# A nanobody loop against a Thermotogae heavy metal transport protein

A glutamate projects from a helix of the target, a heavy metal transport/detoxification protein from Thermotogae, offering a binder both a charged tip and a short hydrocarbon stem. Around it lie more glutamates and several small nonpolar side chains, spread over two helices and their adjoining loops. The binder is a 125-residue nanobody. All structures and changes in binding described here are predictions rather than measurements.

Target sequence: MKVFIDGMTCNHCKIRVEKALAEIEGIKRAVVNLEGGFAVVETEKDIPVEVLKEVIENTGYTFVRIEN

Starting nanobody: QVQLVESGGGSVQAGGSLRLSCVASGDIDSIKERGWFRQAPGKEREGVAALNTADGSTYYADSVKGRFTVSLDNAKNTVYLQMNSLKPEDTALYYCAAARIYSSRFLTGGLKLYWGQGTQVTVSA

Co-folded model of the target and the binder:
Amino acid sequence: MKVFIDGMTCNHCKIRVEKALAEIEGIKRAVVNLEGGFAVVETEKDIPVEVLKEVIENTGYTFVRIEN
Amino acid sequence: QVQLVESGGGSVQAGGSLRLSCVASGDIDSIKERGWFRQAPGKEREGVAALNTADGSTYYADSVKGRFTVSLDNAKNTVYLQMNSLKPEDTALYYCAAARIYSSRFLTGGLKLYWGQGTQVTVSA
Repeated sequence: MKVFIDGMTCNHCKIRVEKALAEIEGIKRAVVNLEGGFAVVETEKDIPVEVLKEVIENTGYTFVRIEN
Repeated sequence: QVQLVESGGGSVQAGGSLRLSCVASGDIDSIKERGWFRQAPGKEREGVAALNTADGSTYYADSVKGRFTVSLDNAKNTVYLQMNSLKPEDTALYYCAAARIYSSRFLTGGLKLYWGQGTQVTVSA
């Protein structure tokens, strides 16, 4: 699953978003691609979009969309 | 690793008060929100109260607003739940919990939470 995120511009942004996504129940791994503006997310179960949006936006960046 | 240990549970009559304590140890710096849940027999676990460790803001389930207060003593790494005007309906196993991110979802679900063992609160009519 790809999660598109706007506003990430540095390696600190990448680490902050990866740590936050890892605290969502059902996420096994999250790796941010800064150049692509997305995270590749491995899940154990379906993650509600509202949870992804709230967690991402609480880091200071903008949730855009998901692609499966 | 984060470890949480509750204490202060017991039995009281309706209208009484209790204070629960929850001591955190281990990777304490990773804890961003702290709070309390409860589970009555045969019911689902429900959120009770939470505290944001950055700004000290608190929020509560509607069923306990005005009666319960959550607070934090940073020097002791301890969160408290002051329970006043207790009702038989407050009888439950109370768990302290922690999250490693800030979110509006601490009490509502979807996050990985770290749990204590639970402490029993029994309120007699």

Residues are numbered sequentially along each chain, without an antibody numbering scheme. That glutamate is target E54, and the starting nanobody reaches it through CDR3, its third binding loop. Binder R105 forms a salt bridge with E54 and rests on V51, while R100 lies against target E23 and I101 against A20, E23 and V55. Binder G110 and K112 hydrogen-bond to the target backbone between A22 and I27.

Each variant is compared with the working design, the best one so far. Changes are always in the binder and, unless noted, in CDR3.

## 1. S103R + Y114I

The S103R + Y114I variant scores below the starting design. Binder S103 only brushes target N58, whereas R103 packs against E54 and forms a salt bridge with it. Meanwhile, I114 gives up the tyrosine's faint contact with target E23, and binder R105 loses V51. The added charge pair may not repay these losses.

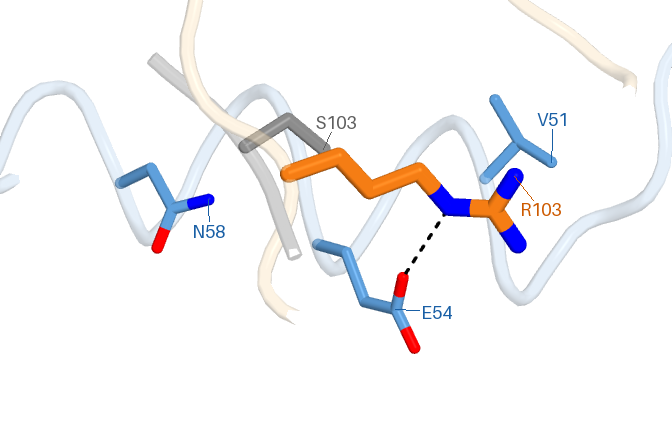
S103R near target V51, E54 and N58, with the old side chain gray, the new one orange and target residues blue. These views use one predicted model apiece and draw its polar contacts as dashes; the text goes by what most predictions agree on, which may be fewer bonds.

## 2. R100I + Y102R

Combining R100I with Y102R is computed to be strongly unfavorable. The pair replaces an arginine lying on target E23 and a tyrosine grazing N58. No reliable binding arrangement emerges, so neither change can be singled out.

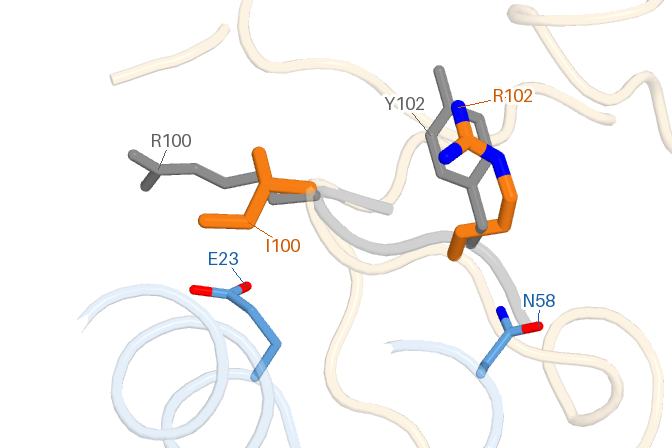
R100I and Y102R laid onto the earlier design's pose, near target E23 and N58.

## 3. G110R

On its own, G110R scores far below the working design. The glycine makes a backbone-to-backbone hydrogen bond with target E25. With arginine there, the nanobody cannot be placed with confidence, and the contacts offer no explanation.

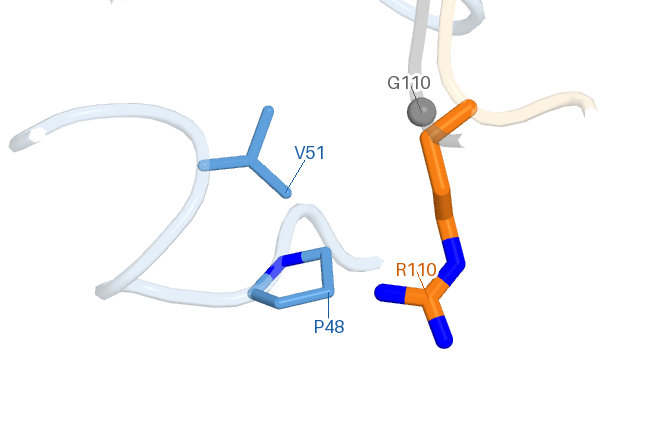
G110R beside target P48 and V51.

## 4. I101Y + G110M

I101Y + G110M is also computed to be highly unfavorable. Binder I101 fits against target A20, E23 and V55, where a tyrosine ring may be too bulky. However, methionine simultaneously replaces the glycine bonded to E25, and the resulting complex is too uncertain to separate the effects.

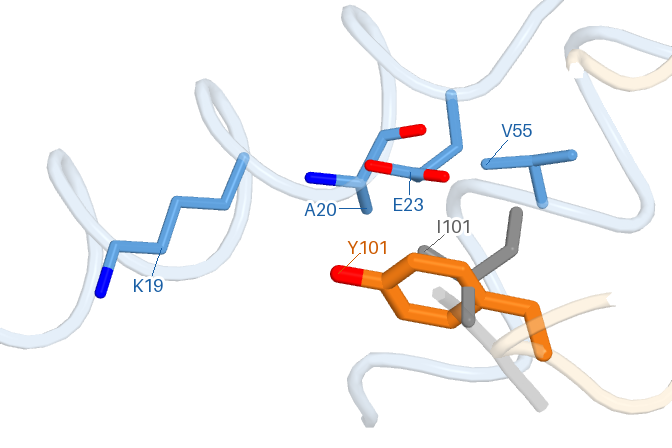
I101Y among target K19, A20, E23 and V55.

## 5. R100G + K112R

With R100G + K112R, the design scores lower. Glycine removes the side chain resting on target E23. Arginine replaces a lysine that runs along target A22 to E25 and hydrogen-bonds to the backbone of A22 and I27. Either could upset this side of the interface, but no dependable pose shows how.

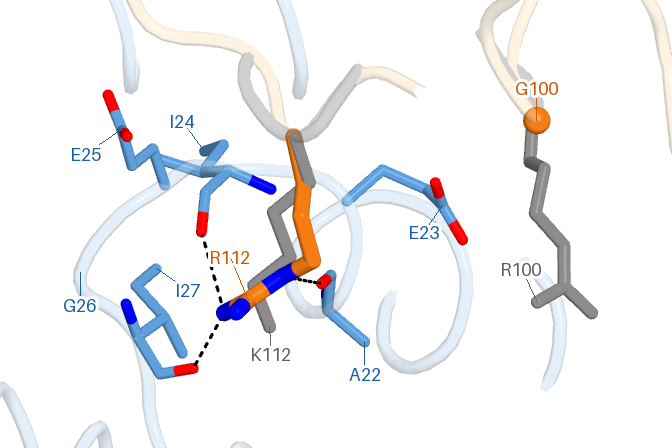
K112R and R100G, with target residues A22 through I27.

## 6. R105Y

R105Y is computed to be favorable and enters the working design. The salt bridge with target E54 disappears, but the ring keeps the packing on V51 and E54 and extends it to E50. Binder S103 and the backbone of S104 also gain hydrogen bonds to E54.

The valine and the two glutamate stems apparently make a good seat for a flat ring, leaving the carboxylate of E54 to other partners. An acidic patch does not necessarily call for a basic side chain.

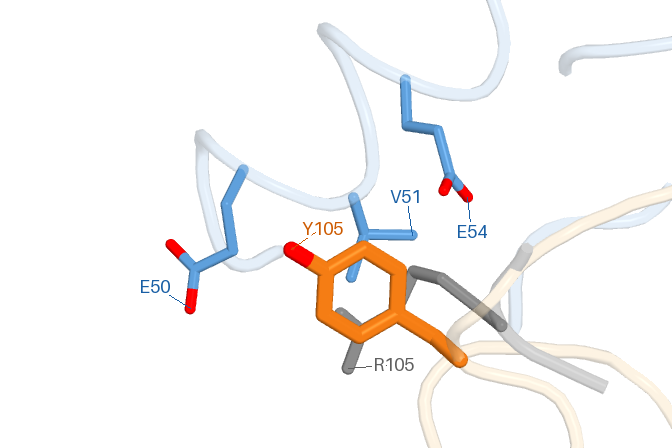
R105Y against target E50, V51 and E54.

## 7. R100F + S104N

The pair R100F + S104N scores well below the working design. F100 still packs on target E23, and N104 retains both the backbone and side-chain hydrogen bonds that serine makes to E54. Losing a positive charge near E23 could matter, as could the longer side chain at 104, but the contacts do not explain the drop.

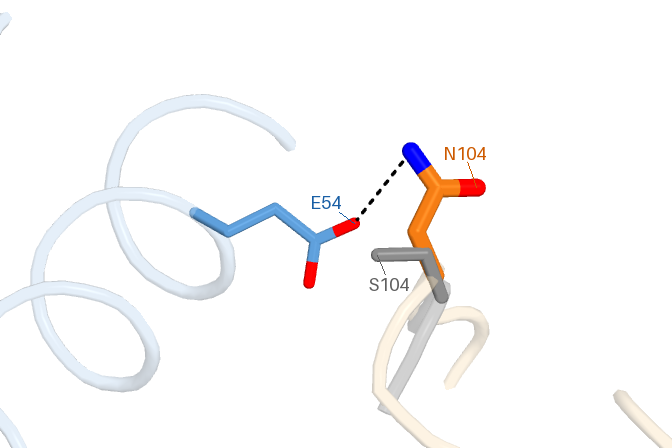
S104N beside target E54.

## 8. Y105F

Y105F scores level with the working design, which keeps its tyrosine. Phenylalanine covers the same target residues, E50, V51 and E54. This suggests that the ring does the work and the hydroxyl adds little.

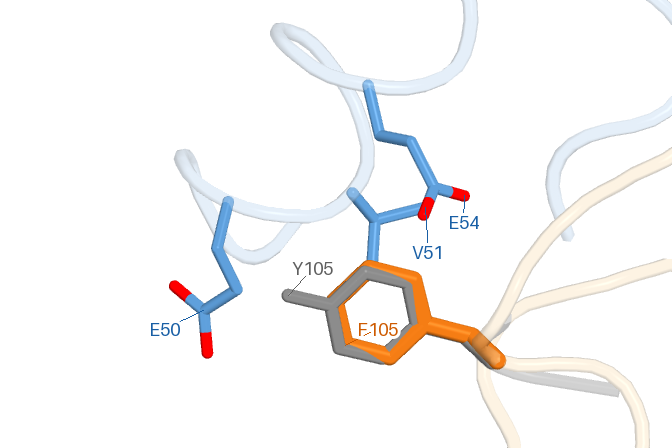
Y105F against target E50, V51 and E54.

## 9. Y105F + G110R

Together, Y105F + G110R score above the working design, and both are carried forward. F105 keeps the ring's contacts. R110 preserves the backbone bond to target E25 and adds packing on P48 and V51, which glycine cannot supply. Elsewhere, binder R100 gains a salt bridge with E23.

Because Y105F alone is neutral, the gain probably comes from the arginine. Yet G110R fares badly in variant 3, where position 105 is also arginine. Its value seems to depend on its neighbor, perhaps because two arginines near V51 repel each other or because the ring settles the loop.

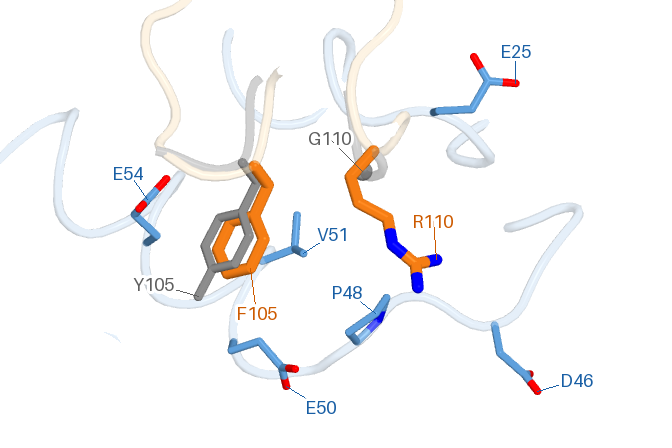
Y105F and G110R, with target E25, D46, P48, E50, V51 and E54.

## 10. S104P

S104P is computed to be strongly unfavorable. Serine hydrogen-bonds to target E54 through both backbone and side chain, while proline, with neither an amide hydrogen nor a hydroxyl, makes only glancing contact. Binder S103 loses its bond to E54 too, so the collapse of this small network is the likely cause.

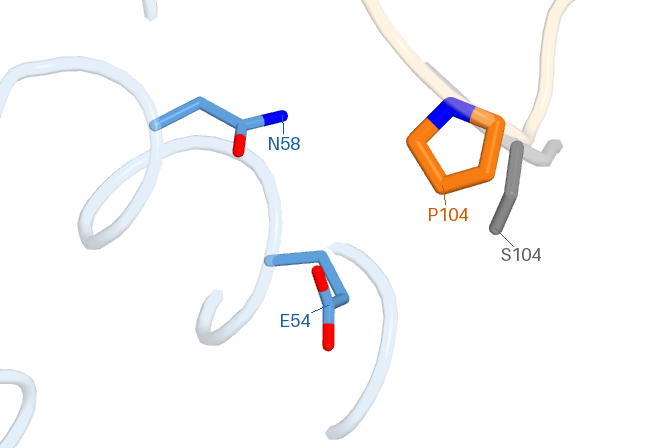
S104P near target E54 and N58.

## 11. F105Y + K112R

F105Y + K112R scores below the working design. The ring's contacts are unchanged. R112 retains the hydrogen bonds to the target backbone but packs only on E23, losing A22, I24 and E25. Since the two rings are equivalent in variant 8, arginine is the likelier cause: its broad tip may fit this loop less closely than lysine's slender end.

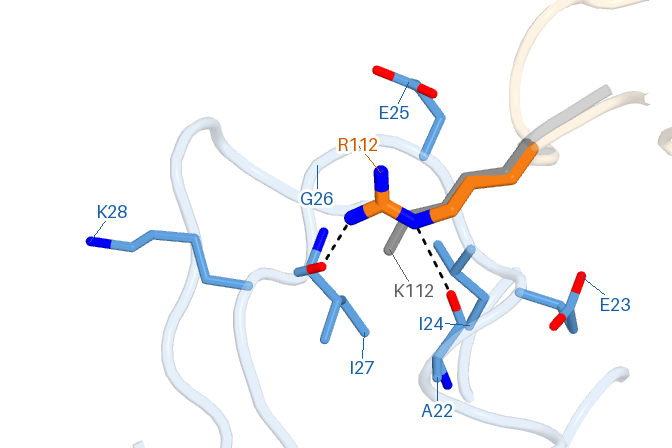
K112R along target residues A22 through K28.

## 12. I101Y + K112Y

Introducing I101Y + K112Y is computed to be very unfavorable. Large rings replace the isoleucine on target E23 and V55 and the lysine whose amino group can bond to backbone carbonyls. Crowding and lost hydrogen bonds are both plausible, but the model finds no convincing complex.

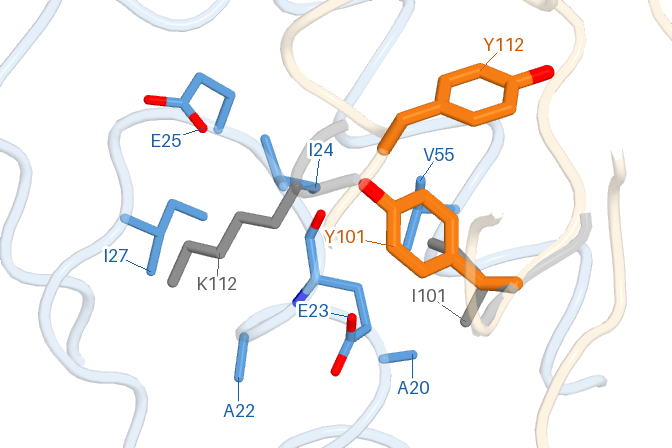
I101Y and K112Y laid onto the earlier design's pose, near target A20, A22 through E25, I27 and V55.

## 13. E33Q + S104T

The E33Q + S104T variant scores higher and becomes the working design. Threonine keeps both of serine's hydrogen bonds to target E54 and adds packing against it, presumably through the extra methyl group. Position 33, in CDR1, has no lasting target contact before or after, though removing a negative charge could help against an acidic surface. Neither change is tested alone, so the credit cannot be divided.

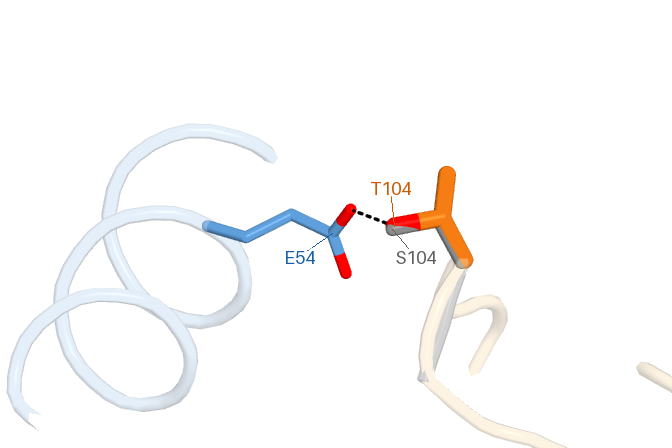
S104T beside target E54.

## 14. R100K + F105R

R100K + F105R scores far below the working design. Lysine keeps a positive charge at the position that lies on target E23, while arginine removes the ring from E50, V51 and E54. The pose becomes uncertain. Loss of the ring is a reasonable suspect, although the lysine may contribute.

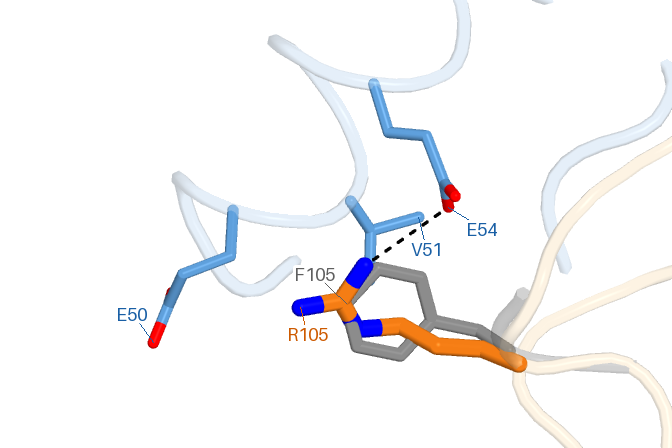
F105R near target E50, V51 and E54.

## 15. R110Y

The single change R110Y is computed to be unfavorable. Tyrosine keeps the backbone bond to target E25 and the packing on P48 and V51, so the contacts do not account for the difference. Arginine's charge or flexibility may suit these acidic surroundings better.

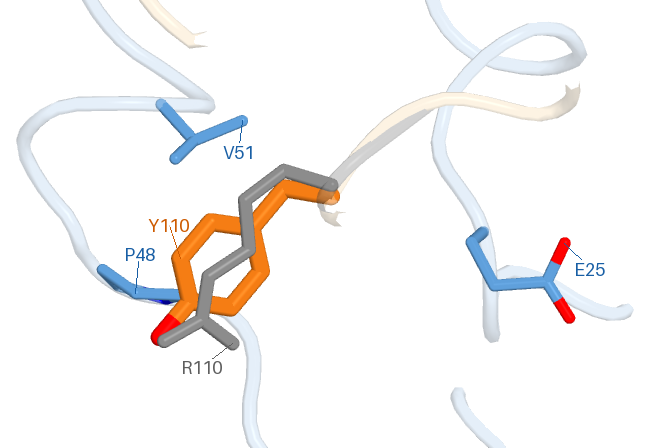
R110Y beside target E25, P48 and V51.

## 16. Y102F + L113T

Y102F + L113T is computed to be roughly neutral and is not adopted. Position 102 now hydrogen-bonds to target N58 through its backbone, which phenylalanine does equally well. Neither residue at 113 holds a steady target contact, and binder K112 loses its packing on E25 with little apparent cost.

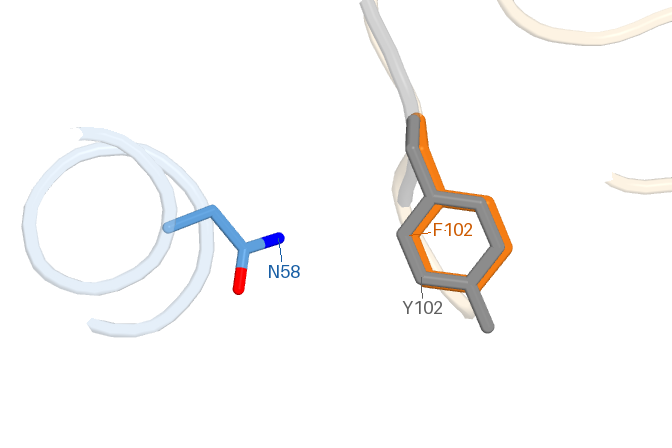
Y102F beside target N58.

## 17. Y102Q + K112R

Pairing Y102Q with K112R scores below the working design. Q102 preserves the backbone bond to target N58. R112 again keeps its hydrogen bonds while losing the packing on A22, I24 and E25. The repetition points toward position 112, though losing the ring at 102 may also count.

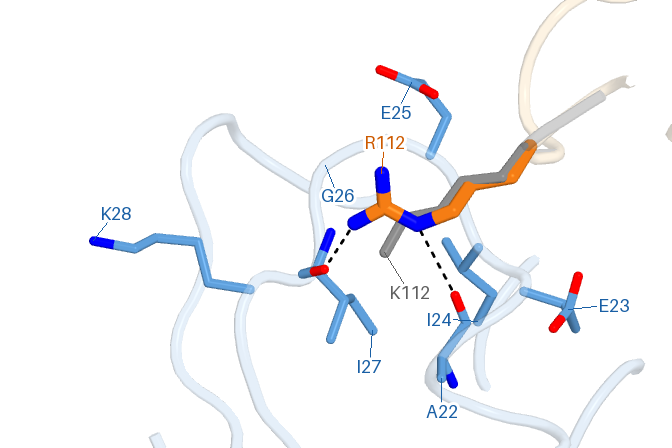
K112R with target residues A22 through K28.

## 18. F105R

F105R alone is computed to be strongly unfavorable. Where phenylalanine covers target E50, V51 and E54, arginine packs only on V51 and does not recover the starting design's salt bridge. The result supports the value of the ring and, as in variant 3, suggests that arginines at 105 and 110 are poor companions.

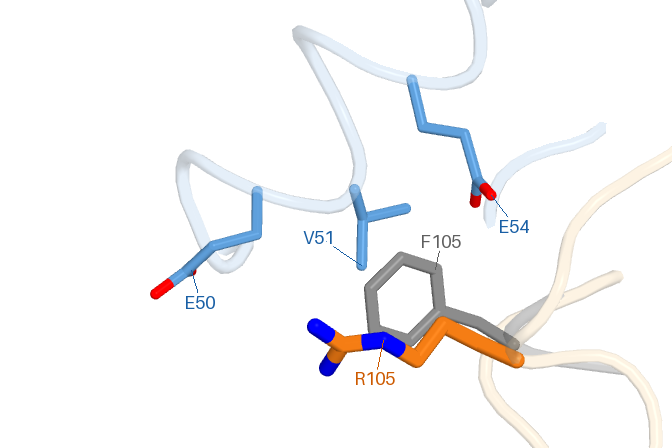
F105R against target E50, V51 and E54.

## What the target wants

The best design is variant 13, which carries E33Q + S104T + R105F + G110R relative to the start. It scores far above the starting nanobody and has a confidently predicted interface.

Final nanobody: QVQLVESGGGSVQAGGSLRLSCVASGDIDSIKQRGWFRQAPGKEREGVAALNTADGSTYYADSVKGRFTVSLDNAKNTVYLQMNSLKPEDTALYYCAAARIYSTFFLTGRLKLYWGQGTQVTVSA

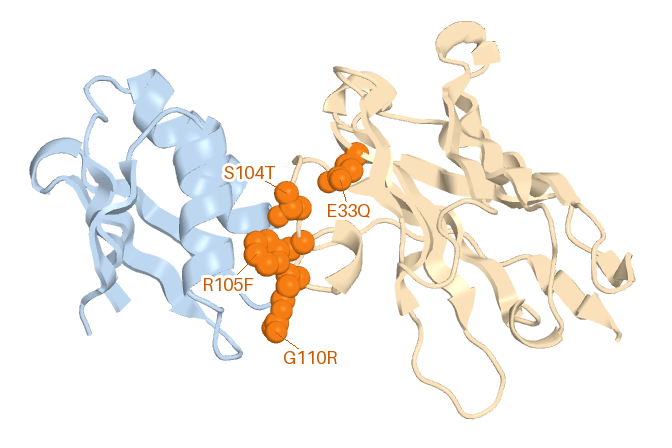
The whole final complex, with the target pale blue, the binder pale orange and side chains that differ from the start as orange spheres.

The predictions favor an aromatic ring at binder position 105, either phenylalanine or tyrosine, lying over target E50, V51 and E54. Beside it, they favor small hydroxyl-bearing residues at 103 and 104 that hydrogen-bond to E54, with position 104 also donating from its backbone. With the ring in place, arginine is preferred at 110, reaching target P48 and V51 while its backbone bonds to E25.

Lysine appears best suited to position 112, following the target from A22 to E25 and bonding to its backbone. Binder R100 on E23 and I101 on E23 and V55 are worth keeping, although their replacements are only tested in pairs. Position 102 meets target N58 through its backbone and appears to accept either tyrosine or phenylalanine.

The predictions argue against proline at 104, arginines at both 105 and 110, tyrosine at 110 and, less directly, bulkier residues at 101 or 112. Acidic as this surface is, they favor positive charge only where the side chain also fits.